# Interface mutations in a minibinder against a molybdopterin synthase sulfur carrier subunit

The binder covered a patch of exposed strands and adjoining loops, extending into the C-terminal tail, on the molybdopterin synthase sulfur carrier subunit of an unclassified Bacillota bacterium. This surface mixed hydrophobic side chains with arginines, lysines and accessible backbone.

Target sequence: MVKVKVKVVANICDLVAGGADQEISMPADSTLADLLQKLIADSGEKFRHRIFSEDSQESDVVRKDIRLLINGRDYIFVEGLDSLLEDGDRVSIMPLMGGG

Starting binder, 94 residues: SDYALYVKISKEDVEDFEEFVEENLADSDDDEAKKALRIFKEIRKEIGGDEITVGLSEEYFSAFQFALSALNKAEDLKLSEKLDDIFFDSKDPQ

Backbone model:
């Protein structure tokens, strides 16, 4: 098991069952995708639709107005949704504001 | 409330972000970089040097998100982590 600290920033935290600040135990070799699925399982479809695009026929396309960070790195610069999580990792979920 | 979040920041924190954007992006035609510089200068003038809690409007929050993206692209991991710490310690407005 690895322990991951999760921060859900701004108004997204209203959709998360465990609140804005959580520590979540994950199986060894869990990915960012696995963490997001656990949060969705706990929080419900409103949270899922806030994170993932509804219009994609491809699985698990993150919405363009969502930023995901692993230890301060945008997940795109790590391994995307396949990024492996390690004990003590910090994951931030935040909306992009002012997108026009 | 009109704030997206509350953050604890010091004048030094804002100066570090402002300096990075100015040195690396200020000569571009990037309107987002110019907006971020204006916003950081406004916040810096409000802070006397001590760490204080500041409410960020959506526009002000967008400046911090721009800085985070630019720091990530430049691979400035130390400043990226500092900014991530600020978000990780942030508070919801309600």
């Amino acid at each position: 098991m690895v322990k991951v600290k999760v921060k859900v920033v701004a108004n997204i935290c209203d959709l998360v069952a465990g609140g804005a600040d959580q520590e979540i135990s994950m199986p060894a070799d869990s990915t960012l995708a696995d963490l997001l699925q656990k949060l969705i399982a706990d929080s419900g479809e409103k949270f899922r639709h806030r994170i993932f695009s509804e219009d994609s026929q491809e699985s698990d396309v993150v919405r363009k107005d969502i930023r995901l960070l692993i230890n301060g790195r945008d997940y795109i610069f790590v391994e995307g949704l396949d990024s492996l999580l390690e004990d003590g990792d910090r994951v931030s979920i935040m909306p992009l504001m002012g997108g026009g | 409330s009109d704030y997206a979040l509350y953050v604890k920041i010091s004048k030094e924190d804002v100066e570090d972000f402002e300096e990075f954007v100015e040195e690396n992006l200020a000569d571009s035609d990037d309107d987002e970089a110019k907006k971020a510089l204006r916003i950081f200068k406004e916040i810096r003038k409000e802070i006397g040097g001590d760490e204080i809690t500041v409410g960020l409007s959506e526009e002000y929050f967008s400046a911090f998100q721009f800085a985070l993206s630019a720091l990530n692209k430049a691979e400035d991991l130390k400043l990226s982590e500092k900014l991530d710490d600020i978000f990780f310690d942030s508070k919801d407005p309600q």

Binder helix 3 faced the target's R67, L69, R73, F77 and tail residues P95 to M97, while helix 4 faced its K5 to K7, G72, R90 and M94. All structures and effects on binding were computed, not measured. Each design added one mutation to the template, meaning the best binder so far, initially the starting sequence.

## 1. F87M

Binder F87, in helix 4, rested on the target's M94. Binding was evaluated for F87M, which was predicted to hurt it, and the mutation was dropped. Methionine still met M94, but its flexible chain probably offered a less firm surface than the ring.

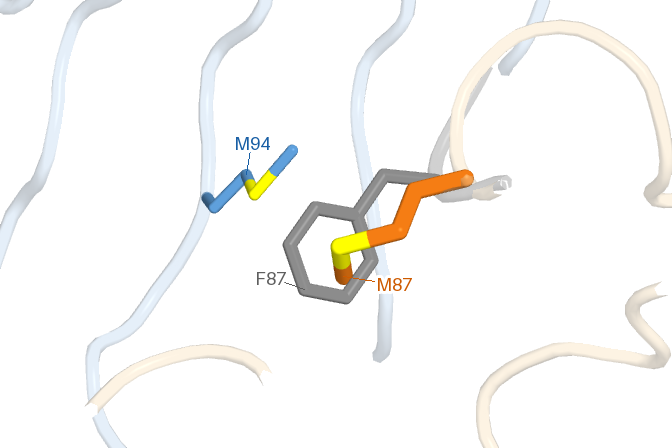
Binder mutation F87M beside target M94, with the old side chain gray, the new one orange and target residues blue. Here and below, any dashes link polar atoms that lie close in one sampled model; the text follows the consensus of the predictions, so the two can differ.

## 2. F61Y

Binder F61, in helix 3, lay against P95 and M97 of the target's tail. Once F61Y was in the sequence, predicted affinity was higher, and this design became the template. Tyrosine extended the packing to target V9, L96 and G98 and hydrogen-bonded to the P95 backbone, a bond that binder Q65 gave up. Binder L68 also reached target M94. A ring with a polar tip seemed well suited to a tail presenting both hydrophobic groups and open backbone.

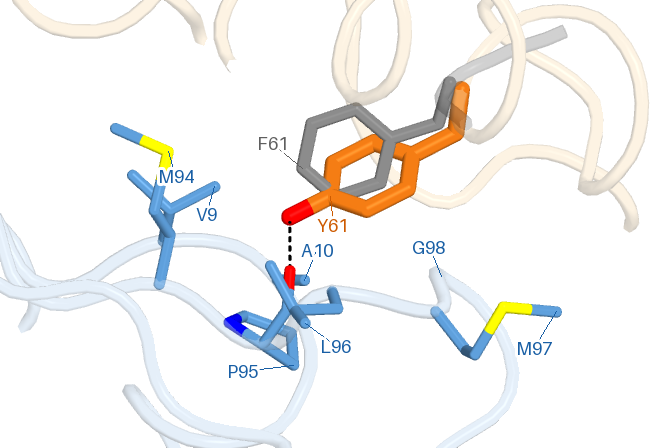
F61Y with target V9, A10 and M94 to G98.

## 3. F87Y

The template retained F87 against target M94. Introduced into this binder, F87Y was a large predicted setback and was discarded. Tyrosine kept the M94 contact, but the pose shifted, and binder A4, L68 and F88 lost touch with target G98, M94 and K5, respectively. The added hydroxyl may have found neither room nor a polar partner.

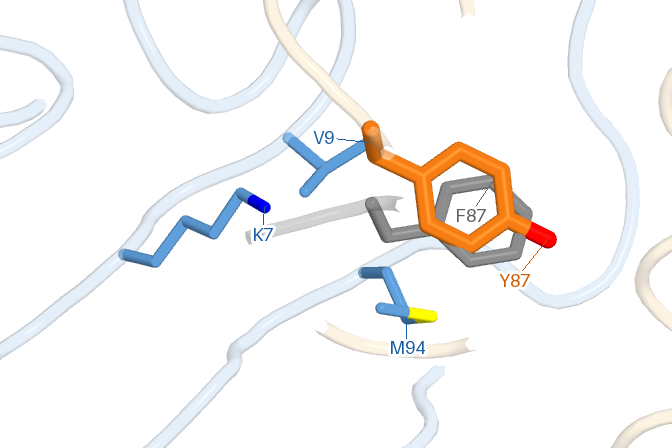
F87Y with target K7, V9 and M94.

## 4. F88L

Binder F88, in helix 4, spread across target K5, V6, K7 and R90. The F88L variant was modelled to bind worse and was set aside. Leucine reached only K7 and R90, although binder S80 gained a hydrogen bond to the target's G72 backbone. A broad ring probably covered the aliphatic parts of these strand residues more completely.

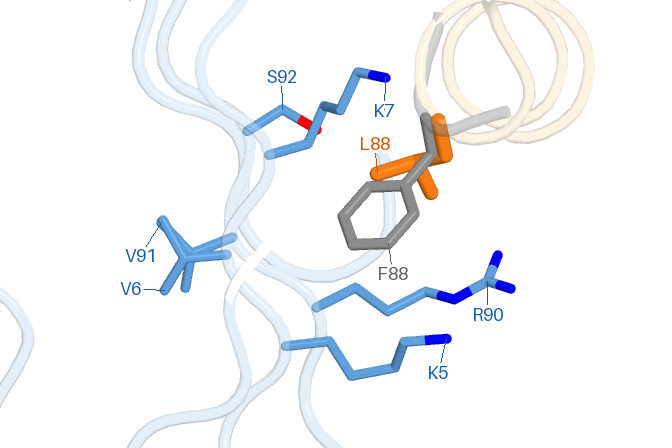
F88L with target K5 to K7 and R90 to S92.

## 5. E81Q

Binder E81, in helix 4, only grazed target N71 and G72. With E81Q, the binder was predicted to grip the target about the same, so the template stood. Glutamine brushed the same residues and R90, suggesting that the negative charge had contributed little.

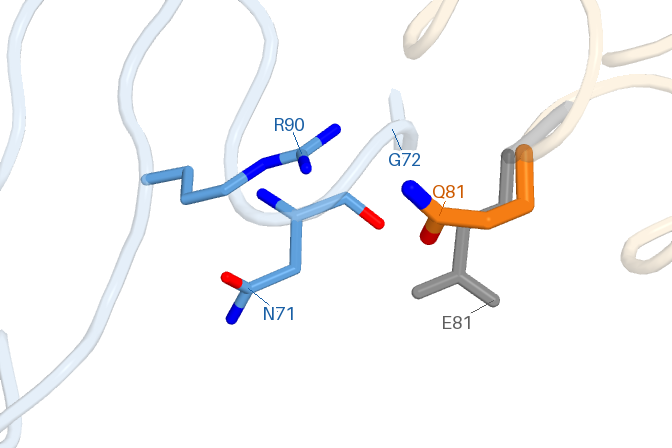
E81Q with target N71, G72 and R90.

## 6. E81Y

The same glutamate, at the edge of target N71 and G72, was replaced by tyrosine. For predicted binding, E81Y was strongly detrimental and was rejected. The complex could not be modelled reliably, so no contacts explained the loss. Since glutamine was tolerated, the ring's bulk was a possible cause.

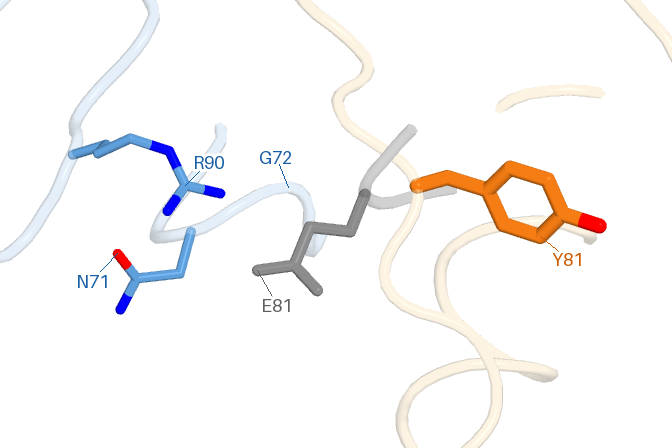
E81Y with target N71, G72 and R90.

## 7. F87W

Binder F87, the partner of target M94, was changed to tryptophan. Binding was evaluated for F87W, which hurt it severely in the prediction, and phenylalanine stayed. W87 touched target V9 as well as M94 and bonded to K7 through its own backbone, but binder L68 lost target M94 and A4 lost G98. Together with the methionine and tyrosine results, this suggested a site closely matched to phenylalanine.

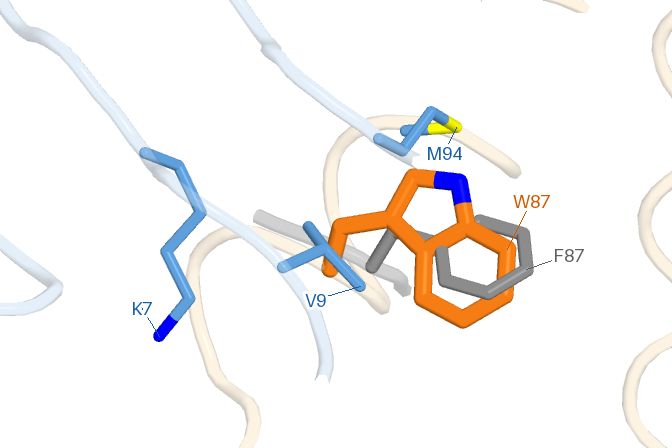
F87W with target K7, V9 and M94.

## 8. S69D

Binder S69, in helix 3, made only glancing contact with target R67. Once S69D was present, computed affinity was essentially unchanged, and the mutation was not kept. Aspartate formed a salt bridge with R67, while the backbone of binder Q65 lost its hydrogen bond to that arginine. One interaction may simply have replaced another.

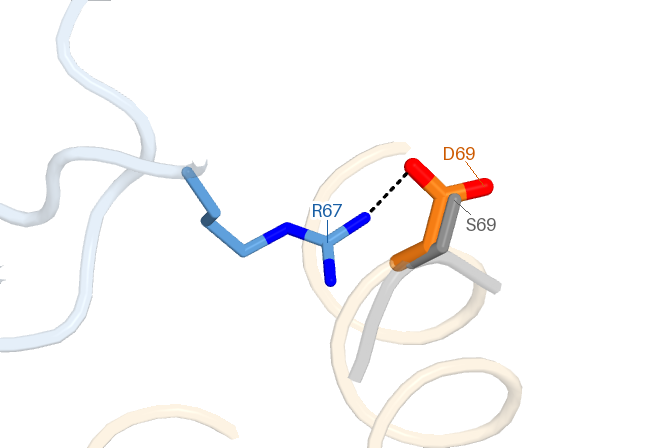
S69D with target R67.

## 9. L68Q

Binder L68, in helix 3, nestled against target R67, L69 and M94. Introduced into the template, L68Q was a setback for predicted binding and was abandoned. Glutamine retained only L69, and binder A4 and Y61 both lost target G98. A polar amide was probably a poor match for this largely hydrophobic patch.

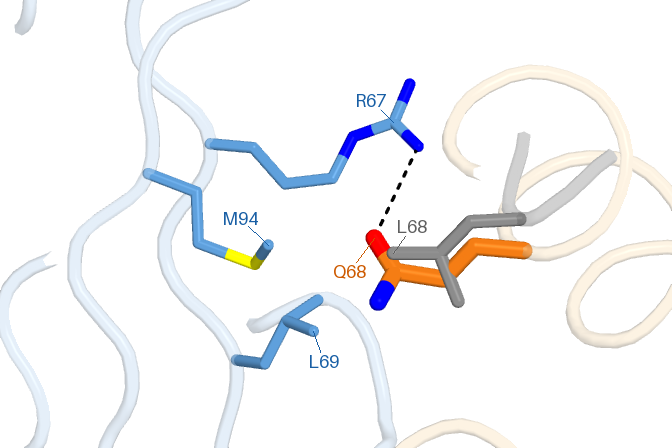
L68Q with target R67, L69 and M94.

## 10. Y61W

Binder Y61 contacted target V9 and P95 to G98 and hydrogen-bonded to the P95 backbone. The Y61W variant was expected to bind worse, so tyrosine remained. Tryptophan bonded to the backbones of both P95 and L96 and reached M94, yet binder L68 lost target M94 and A4 lost G98. The larger ring may have made its contacts at its neighbors' expense.

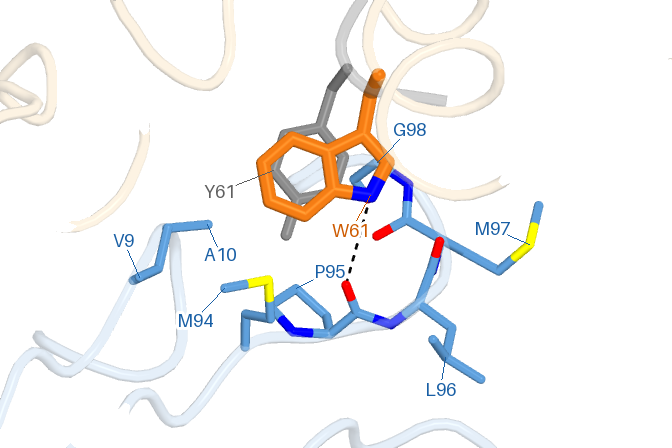
Y61W with target V9, A10 and M94 to G98.

## 11. E75G

Binder E75, in the loop between helices 3 and 4, lay at the fringe of target R73. With E75G, the modelled grip was about the same, and the template was retained. Glycine had no persistent target contact, while binder S80 gained a hydrogen bond to the target's G72 backbone. The glutamate appeared dispensable despite the nearby positive charge.

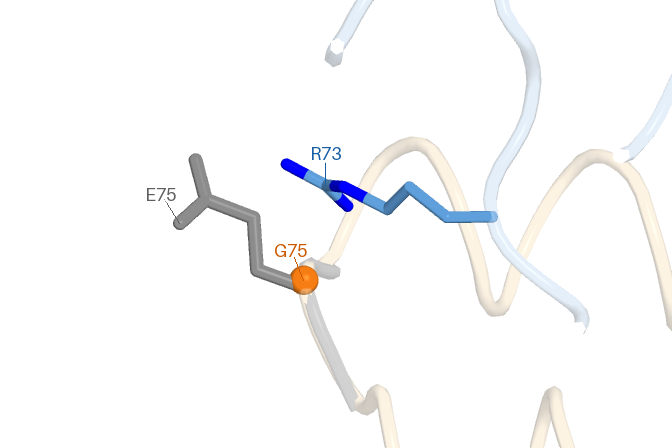
E75G with target R73.

## 12. Q65K

Binder Q65, in helix 3, hydrogen-bonded to target R67 through both backbone and side chain and leaned on L96. For predicted binding, Q65K was highly detrimental and was discarded. No dependable pose emerged. Lysine cannot accept a side-chain hydrogen bond from arginine, and its charge might have repelled R67.

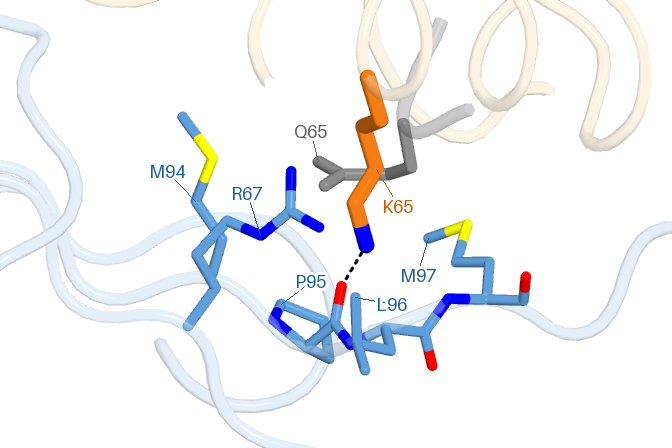
Q65K with target R67 and M94 to M97.

## 13. Q65N

The same glutamine, between target R67 and L96, was shortened to asparagine. Binding was evaluated for Q65N, which was computed to weaken it, and the mutation was dropped. Asparagine kept a hydrogen bond to R67 and the L96 contact and added a bond to the P95 backbone, but its own backbone no longer bonded to R67. Side-chain length therefore seemed to matter alongside the amide.

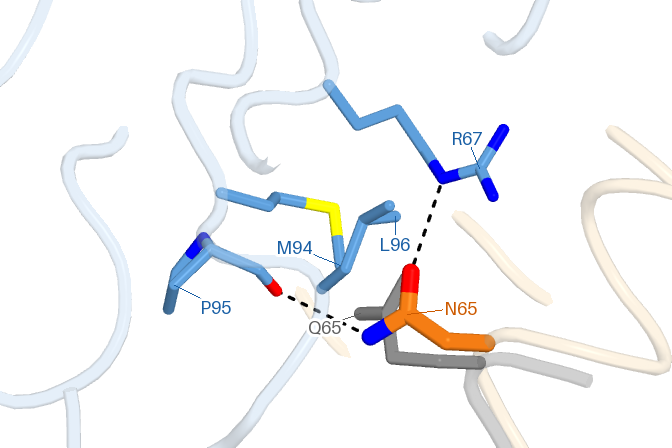
Q65N with target R67 and M94 to L96.

## 14. S90P

Binder S90, in the loop after helix 4, hydrogen-bonded through its backbone to target K7. Once S90P was in the sequence, predicted affinity was much lower, and serine was retained. The variant had no reliable bound structure. Proline lacks an amide hydrogen and restricts the backbone, either of which could have disrupted the pairing with K7.

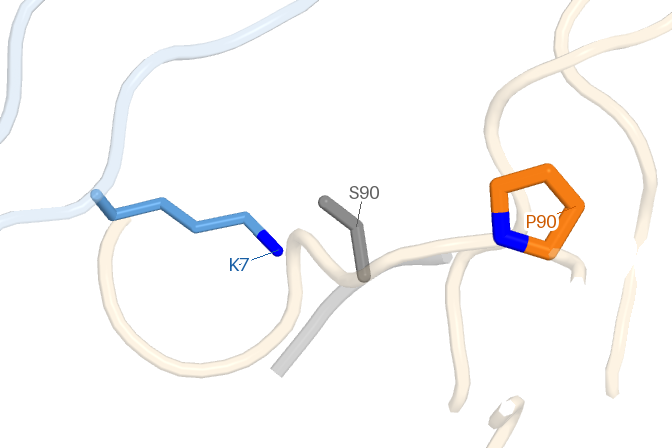
S90P laid onto the template's pose, with target K7.

## 15. S69N

Binder S69, on the margin of target R67, was changed to asparagine. Introduced into this binder, S69N was a neutral change for predicted binding and was not adopted. Asparagine hydrogen-bonded to R67. As with aspartate, the new polar contact brought no evident gain, perhaps because it competed with water.

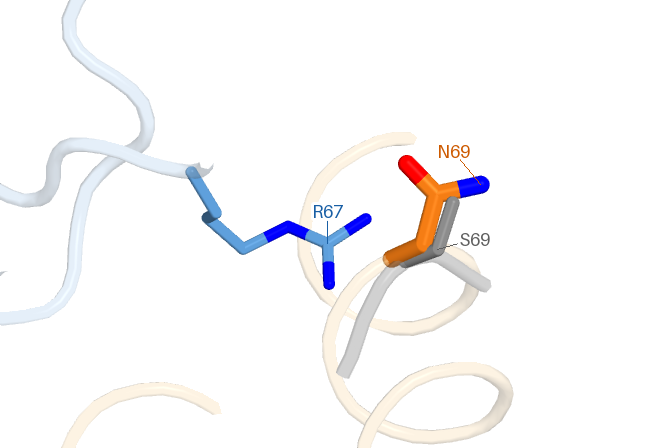
S69N with target R67.

## 16. Q65V

Binder Q65, which bonded to target R67 and touched L96, was replaced by valine. The Q65V variant was predicted to bind worse and was rejected. Valine kept L96 but made no hydrogen bond to R67. Binder L68 also lost target R67 and Y61 lost G98, while A4 moved from G98 to M97. Hydrophobic contact alone apparently could not replace glutamine's polar anchoring.

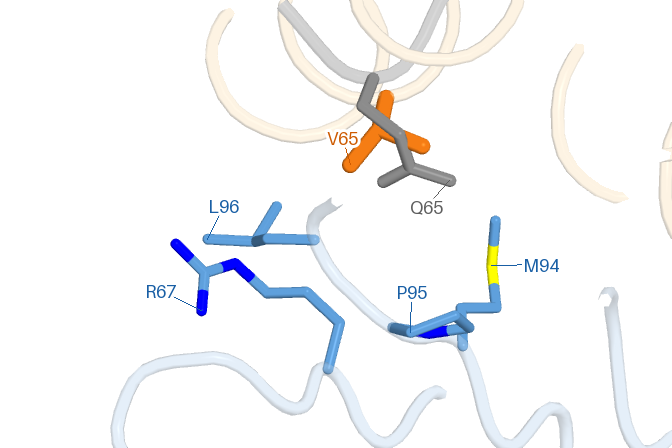
Q65V with target R67 and M94 to L96.

## 17. S80I

Binder S80, in helix 4, only skimmed target G72. With S80I, the binder was predicted to grip the target better, and this design became the template. Isoleucine settled against G72, and binder N72, D84 and F88 gained packing with target R73, N71 and V91, respectively. Binder L68 lost target M94, and D84 lost L69 and its hydrogen bond to S92. Glycine leaves its backbone uncovered, so a larger hydrophobic side chain probably filled space that serine had left empty.

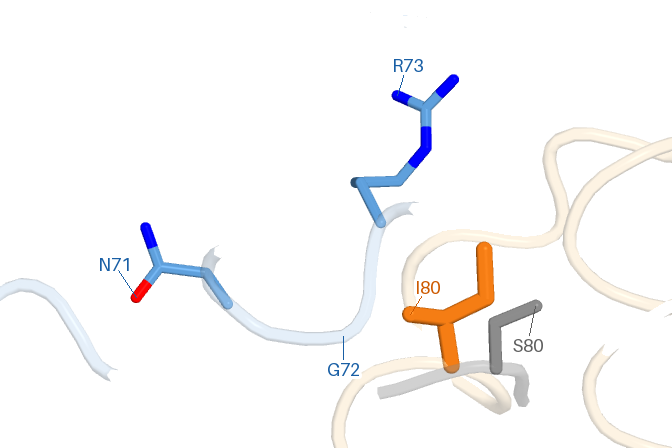
S80I with target N71, G72 and R73.

## 18. A4F

Binder A4, in strand 1, touched G98 in the target's tail. For modelled binding, A4F was neutral, and alanine was kept. Phenylalanine also contacted only G98, suggesting that the added bulk found little more surface to cover.

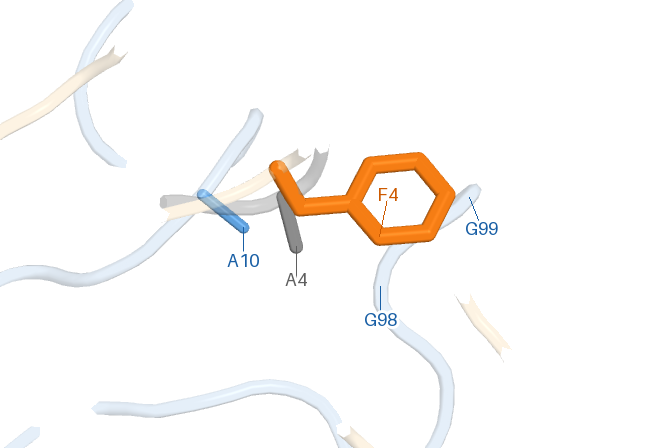
A4F with target A10, G98 and G99.

## 19. E58A

Binder E58, in helix 3, rested against target M97. Binding was evaluated for E58A, which was predicted neither to help nor to hurt, leaving the template unchanged. Alanine lost M97 and only brushed G99, so the original contact was probably peripheral.

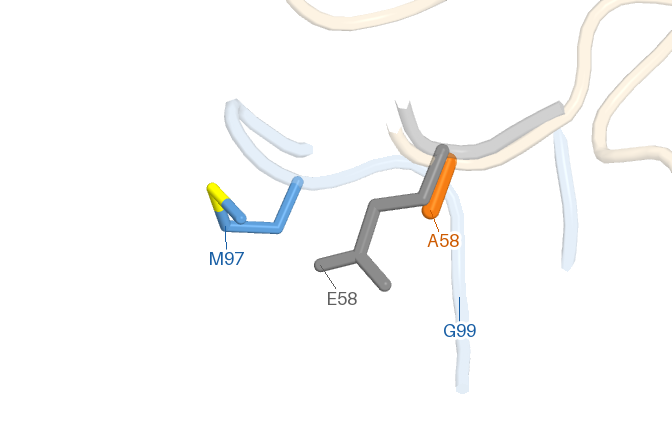
E58A with target M97 and G99.

## What the target favored

The best design carried F61Y and S80I. It was predicted to bind far better than the starting binder, with a confidently modelled interface.

Final sequence: SDYALYVKISKEDVEDFEEFVEENLADSDDDEAKKALRIFKEIRKEIGGDEITVGLSEEYYSAFQFALSALNKAEDLKLIEKLDDIFFDSKDPQ

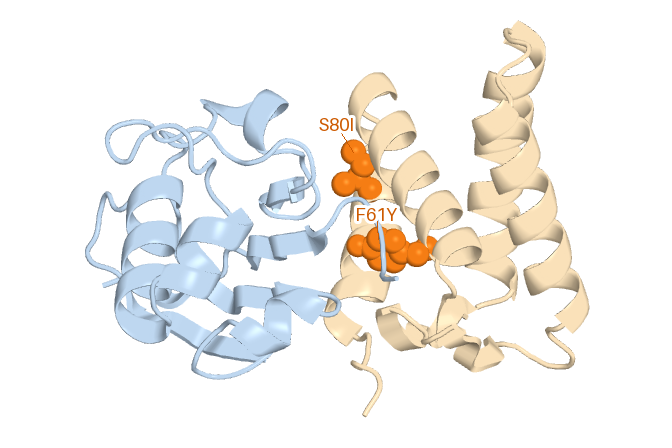
The final complex, with the target pale blue, the binder pale orange and side chains differing from the start as orange spheres.

In binder helix 3, the predictions favored tyrosine at 61 against the target's tail, glutamine at 65 to engage target R67, and hydrophobic leucine at 68 beside target L69. In helix 4, they favored isoleucine at 80 over target G72, phenylalanine at 87 on M94, and phenylalanine at 88 across K5 to K7 and R90. Binder N72 bonded to the target's G72 to D74 loop, and binder D84 and D85 formed salt bridges with target R90, although these positions were never varied.

The predictions argued against tryptophan at binder position 61; lysine or the shorter asparagine and valine at 65; glutamine at 68; tyrosine at 81; methionine or larger rings at 87; leucine at 88; and proline at 90, where the backbone met target K7. The mutations tried at 4, 58, 69 and 75 made little computed difference. Overall, the models favored closely fitted packing with the polar anchors preserved, and extra bulk or an added polar bond was not enough by itself.